# Side-chain replacements in an antibody Fv directed at ribosomal protein uL11

A surface that mixes acidic and basic side chains with nonpolar patches poses a double problem: a binder must cover the nonpolar groups while compensating any charges it removes from water. The site considered here, formed mostly by helices and loops of large ribosomal subunit protein uL11 from Ruegeria sp., is such a surface.

Target sequence: MAKKLVGSMKLQVPAGQANPSPPVGPALGQRGINIMEFCKAFNAKTADMEPGAPCPTVITYYQDKSFTMDIKTPPASYYLKKAAKIKSGANNPSRETAGTVTAAQVKEIAEAKMKDLNANDIEAAMQIILGSARSMGIEVK

Starting Fv: VH: QVQLVQSGAEVKKPGASVKVSCKAFGYISRALAMHWVRQAPGQGLEWVGWIMPLLGRTNYAQKFQGRVTMTRDTSISTAYMELSRLRSDDTAVYYCARRLSYSGGFAIWGQGTMVTVSS VL: DIQMTQSPSSVSASVGDRVTIACRASESIYKFFNWYQQRPGKAPQLLIYAADTLESGVPSRFSGSGSGTDFTLTINSLQPEDFATYYCQQRLTPPVTFGGGTKLEIK

The predicted pose of the binder on its target:
């Protein structure tokens, strides 16, 4: 029997570290979703990821209070900041450099993001990551 | 299609170290960890730990803490597991394995590497 | 650590039989539970994930059930290729743990 769809929502949830605190708990509670069930499921699904990595997550919920989740990989900006060892991008990317990464690091990030970027080959995925680096003021050497 | 290919069998003496490689071929769909699992002859499966391919973070089973080191070389799509101070009860087949989805189990396994520790 | 206890350790059965294998977790693991099949000399293969979902390409004669602490694998109408060892696995929290295995032998 098909479940009756009520809606969907987006949350950014830290890998392995979902808990009932705001903003996760109140957002789920508003929609009648079992908060602890979500947190345990999310943490189990992300147990072998970088702890605390921000995962964009699409939650689909149904009239019977059941739900599914579609966990996306962390944003390219997260990985680029980690690789360049910086806290934020450049204030003026066209005039200053916030940090540097290597082509090998760009390839690693592209491989991690590939399914979410809907890229069919690594070179297309790398071009997307290179664009993100440029917009953040991160040079590629 | 995705395939994991491991290095060949090794025979070692007690006290030595062994380093097993696991090379990925084909499209790797996610930056999920590479796991290592071993199986002593006639015995069950035992989880050794995992390594994150992107940032190189590791998580080892307590039993192997201090003796196992997992590394990777992303330029050749290869993960490594090194086990030191070998003893006879480390004799086992060592597998690399990984998930393909957040909901799935270990869908892809290497063929296994037999490590024999004997005097 | 979450301990996984499989029973029985071995089963003798004939082609066409129905076989049920049990696995129990030492604490609730909800549905973060998988079944693997291992044929002699081969790596394990994922059979069922999330307690009851068949992996792509797995024959429909296999089914899984359970939630919480008690799980079962059922093979309906056993085939010659099903004579193998079966392992359960929890993946709720590290360390990842497996059951001791159930060897399915031809009678």

All structures and effects on binding are a prediction model's estimates, presumably reasonable but not measured. Each trial is compared with the template, the best design up to that point. Antibody residues are marked heavy or light, and numbering runs sequentially along each chain rather than following an antibody scheme.

## Light p.Arg91Met

Light p.Arg91Met, in CDR-L3, gives a predicted loss. The arginine donates a hydrogen bond to the backbone of target Ala44, whereas the methionine variant cannot be placed reliably on the target. A nonpolar side chain may suit this position poorly, but the result does not establish that the bond itself is needed.

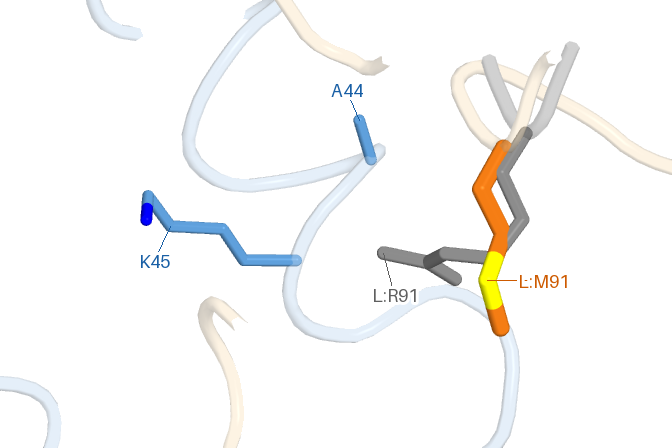
Light p.Arg91Met near target Ala44 and Lys45, with the old side chain gray, the new one orange and target residues blue. Each close-up shows one of several predicted models, with close polar atoms joined by dashes; the discussion ignores those that don't recur across predictions.

## Heavy p.Ala31Pro

With heavy p.Ala31Pro, computed binding goes up sharply, and the variant becomes the template. The CDR-H1 alanine only grazes target Ala112, while proline rests against target Thr73 and Tyr79. Heavy Tyr27, Ser29 and Leu32 also gain packing, although Tyr27 loses its hydrogen bond to the backbone of target Lys115. Proline adds nonpolar surface and restricts the backbone, plausibly holding the loop in a shape that fits.

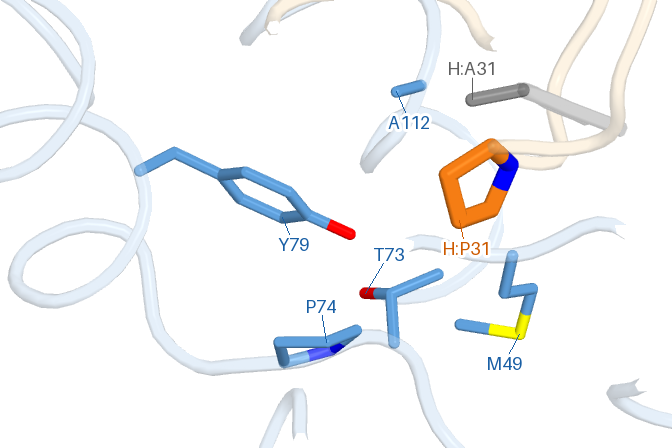
Heavy p.Ala31Pro beside target Thr73, Tyr79 and Ala112.

## Heavy p.Leu55Phe

Heavy p.Leu55Phe brings a predicted gain and is carried forward. In CDR-H2, leucine contacts target Glu50 and Lys82; phenylalanine keeps both and reaches target Tyr79 and Ala83. The broader aromatic ring probably covers this helical face more completely.

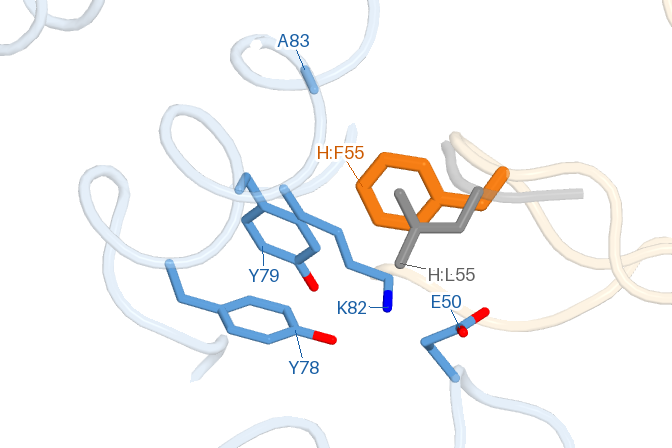
Heavy p.Leu55Phe with target Glu50, Tyr79, Lys82 and Ala83.

## Heavy p.Leu54Met/p.Tyr102Arg

The pair heavy p.Leu54Met/p.Tyr102Arg produces a large predicted loss, so neither replacement is kept. Methionine preserves leucine's packing against target Tyr79, Glu108 and Ile109, but a hydrogen bond from its backbone to Glu108 disappears. In CDR-H3, arginine retains tyrosine's contacts with target Lys45 and Ile71 but loses Met49. This trial alone cannot apportion the loss.

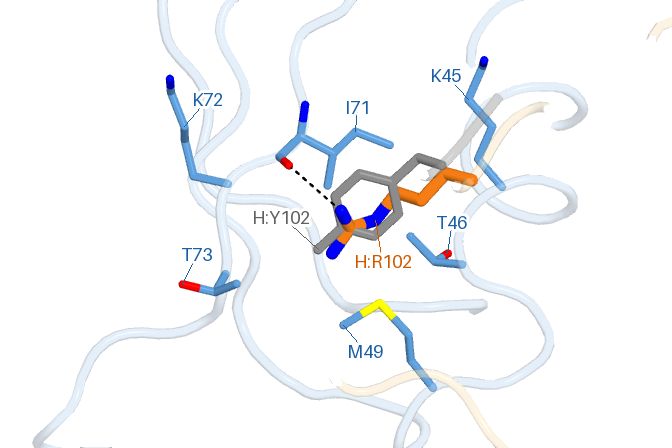
Heavy p.Tyr102Arg near target Lys45, Met49 and Ile71.

## Heavy p.Tyr102Asn

By the model, heavy p.Tyr102Asn makes the Fv much less likely to bind, and the template stands. Where tyrosine spans target Lys45, Met49 and Ile71, asparagine reaches only Ile71, and heavy Leu54 also loses contacts. A short amide apparently cannot replace a ring lying across nonpolar side chains and the hydrocarbon stem of a lysine.

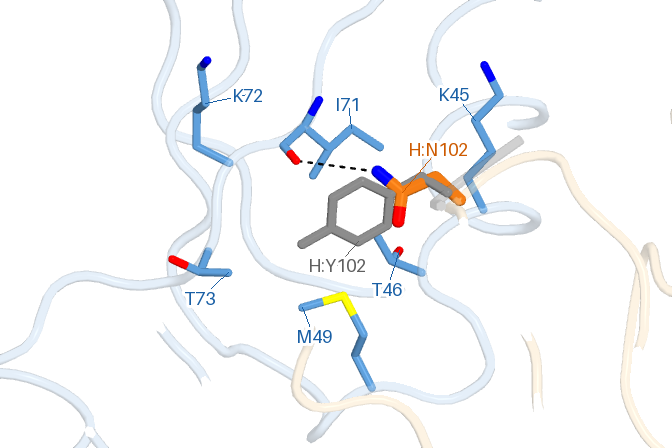
Heavy p.Tyr102Asn beside target Lys45, Met49 and Ile71.

## Heavy p.Arg99Ile

Computed binding goes down steeply with heavy p.Arg99Ile, which is discarded. This CDR-H3 arginine forms a salt bridge with target Asp48 and a hydrogen bond to the backbone of target Lys45. An isoleucine side chain can supply neither, and the model finds no dependable arrangement of the complex. Leaving the aspartate without a countercharge is a likely cause.

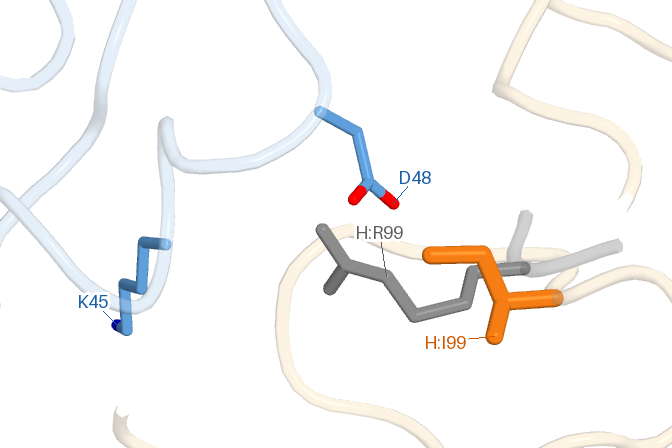
Heavy p.Arg99Ile with target Lys45 and Asp48.

## Heavy p.Met52Asn

Heavy p.Met52Asn yields a predicted gain and enters the template. Methionine lies against target Asp48 and Met49, whereas asparagine hydrogen-bonds to the Asp48 backbone. Among other adjustments, heavy Pro31 now contacts target Met49. A compact polar side chain seems better matched to this acidic loop and its accessible backbone.

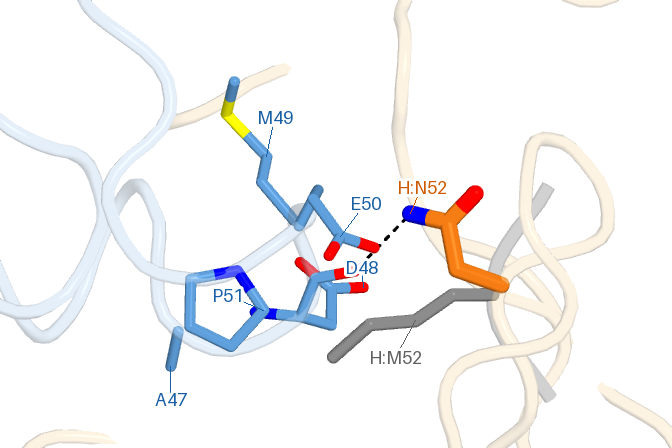
Heavy p.Met52Asn alongside target Asp48, Met49 and Glu50.

## Heavy p.Arg57Thr/light p.Tyr30Trp

With heavy p.Arg57Thr/light p.Tyr30Trp, the Fv is more likely to bind, by the model, and both replacements are retained. Threonine exchanges arginine's salt bridge to target Glu50 and contact with Pro51 for a hydrogen bond and packing with Glu50. Heavy Asn52 shifts its hydrogen bond to that same glutamate. In CDR-L1, the larger tryptophan adds target Ala41 to tyrosine's contacts with Glu37 and Lys40. Either replacement, or both, could account for the gain.

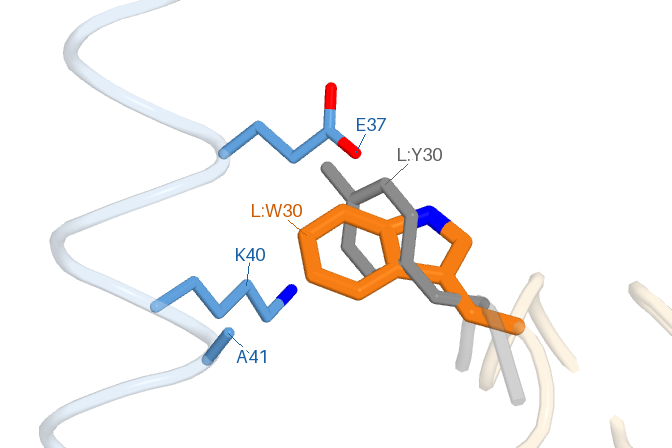
Light p.Tyr30Trp near target Glu37, Lys40 and Ala41.

## Heavy p.Ile28Asn

Heavy p.Ile28Asn leaves computed binding essentially unchanged and is not adopted. Isoleucine merely brushes target Glu111 and Ala112, and asparagine is similarly marginal against these and Met114. So peripheral a position probably has little preference between the two.

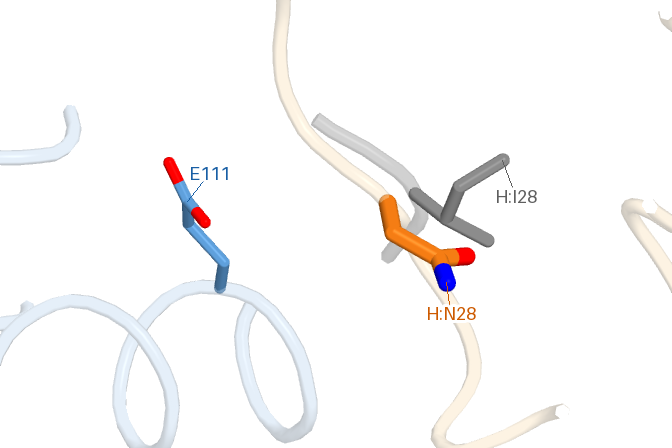
Heavy p.Ile28Asn beside target Glu111.

## Heavy p.Phe55Glu

Heavy p.Phe55Glu results in a predicted loss, so phenylalanine stays. Glutamate still meets target Glu50 and Tyr79 but gives up Lys82 and Ala83, and it sets a negative charge close to Glu50. Repulsion and reduced coverage of the helix may both contribute.

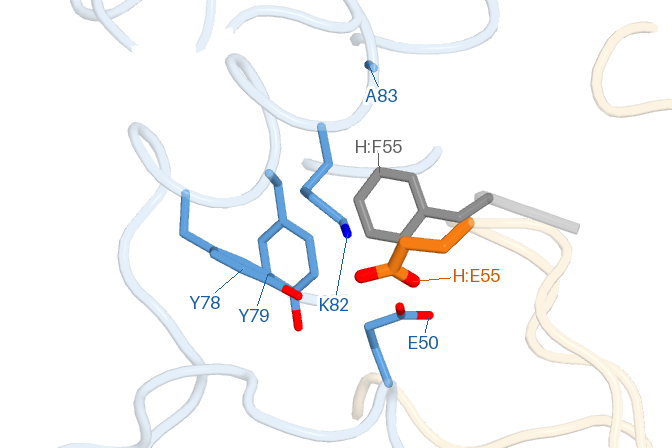
Heavy p.Phe55Glu with target Glu50, Tyr79, Lys82 and Ala83.

## Heavy p.Tyr102Arg

Made alone, heavy p.Tyr102Arg sends computed binding far down and is rejected. Contact with target Met49 again disappears while Lys45 and Ile71 remain, and heavy Tyr27 and Pro31 lose packing. Arginine could therefore explain the earlier paired loss, although the template has since changed. Together with the asparagine variant, this suggests that the patch needs a broad ring reaching target Met49.

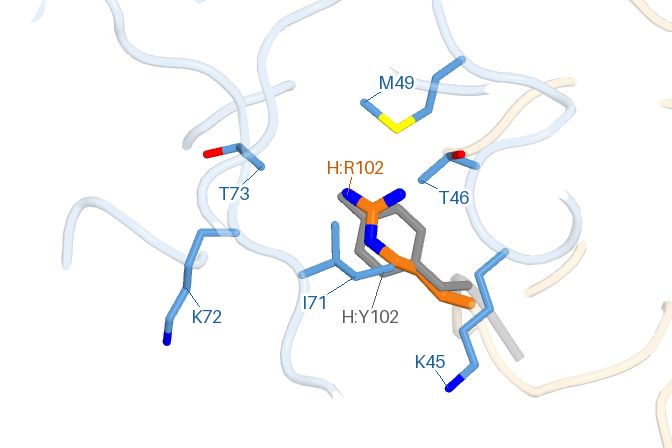
Heavy p.Tyr102Arg among target Lys45, Met49, Ile71 and Thr73.

## Light p.Arg91Asn

Light p.Arg91Asn is predicted to be neutral, and the template keeps arginine. The hydrogen bond to the backbone of target Ala44 gives way to a glancing contact, so that bond appears dispensable. The earlier loss with methionine may instead reflect a preference for polar side chains, though the contacts do not settle this.

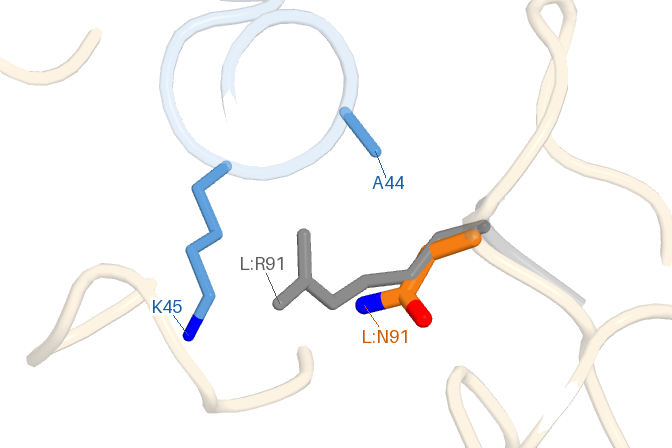
Light p.Arg91Asn near target Ala44 and Lys45.

## Heavy p.Ser103Glu

Computed binding holds about level with heavy p.Ser103Glu, and serine remains. Its hydrogen bond to target Lys45 becomes a salt bridge in the variant. The added attraction may be offset by the cost of partly removing the charges from water.

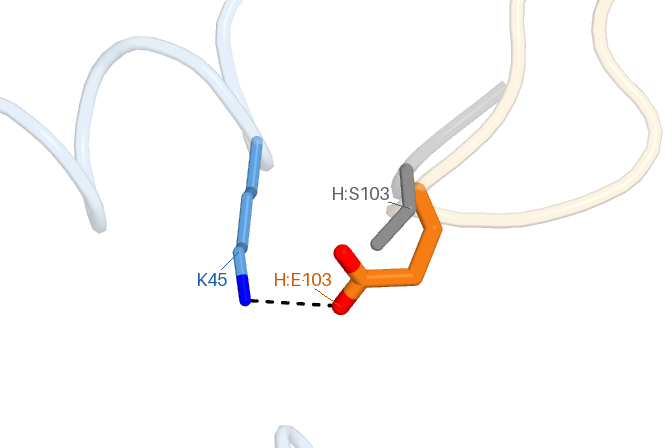
Heavy p.Ser103Glu beside target Lys45.

## Heavy p.Phe55Tyr/p.Arg99His

Heavy p.Phe55Tyr/p.Arg99His incurs a large predicted loss and is set aside. The modelled complex is too uncertain for new contacts to be read. Tyrosine adds a hydroxyl to the ring that faced target Tyr79 and Lys82, while histidine, shorter than arginine and mostly uncharged, is unlikely to maintain the salt bridge to target Asp48. The isoleucine result points toward heavy position 99, but a contribution from tyrosine cannot be excluded.

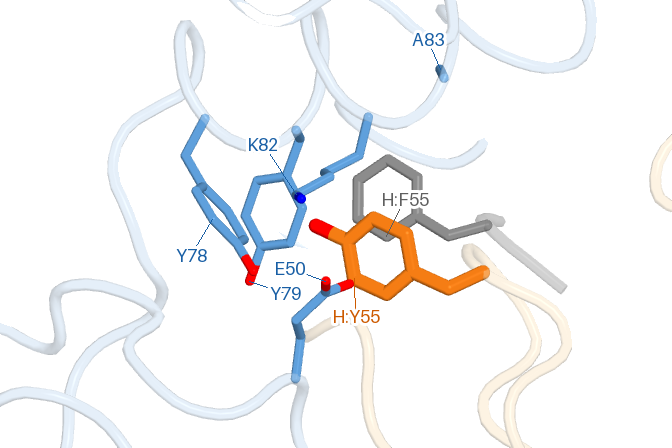
Heavy p.Phe55Tyr with target Glu50, Tyr79, Lys82 and Ala83.

## Heavy p.Ala31Pro/p.Met52Asn/p.Leu55Phe/p.Arg57Thr with light p.Tyr30Trp

The best design overall carries these five replacements and is, by the model, far more likely to bind than the starting Fv. Its interface is predicted with confidence.

Final Fv: VH: QVQLVQSGAEVKKPGASVKVSCKAFGYISRPLAMHWVRQAPGQGLEWVGWINPLFGTTNYAQKFQGRVTMTRDTSISTAYMELSRLRSDDTAVYYCARRLSYSGGFAIWGQGTMVTVSS VL: DIQMTQSPSSVSASVGDRVTIACRASESIWKFFNWYQQRPGKAPQLLIYAADTLESGVPSRFSGSGSGTDFTLTINSLQPEDFATYYCQQRLTPPVTFGGGTKLEIK

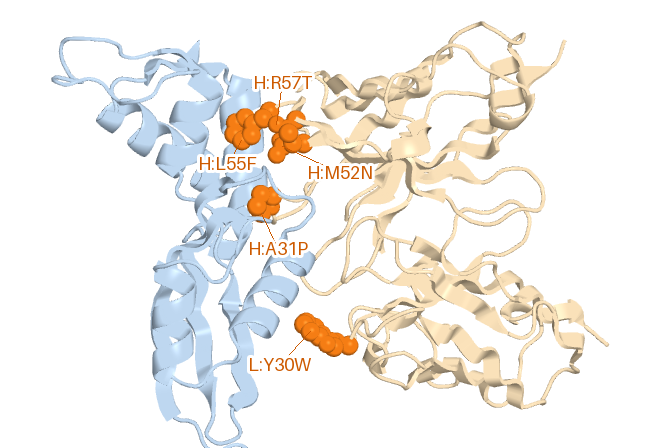
The final complex, with the target pale blue, the Fv pale orange and side chains differing from the start as orange spheres.

The predictions favor an interface organized around the target's acidic loop. Heavy Arg99 supplies a countercharge to target Asp48, supported by hydrogen bonds from heavy His35 and the Ala33 backbone, while compact, polar heavy Asn52 and Thr57 engage target Glu50. Around this centre they favor rings: heavy Tyr102 across target Lys45, Met49 and Ile71, heavy Phe55 against the helix bearing target Tyr79, and a rigid heavy Pro31 near target Thr73. Light Trp30 covers another helix, although its benefit is not separated from that of heavy Thr57.

Heavy positions 28 and 103 and light position 91 tolerate the polar alternatives tried. The predictions argue against removing arginine at heavy 99 or the aromatic ring at heavy 102, placing an acid at heavy 55, or introducing methionine at light 91.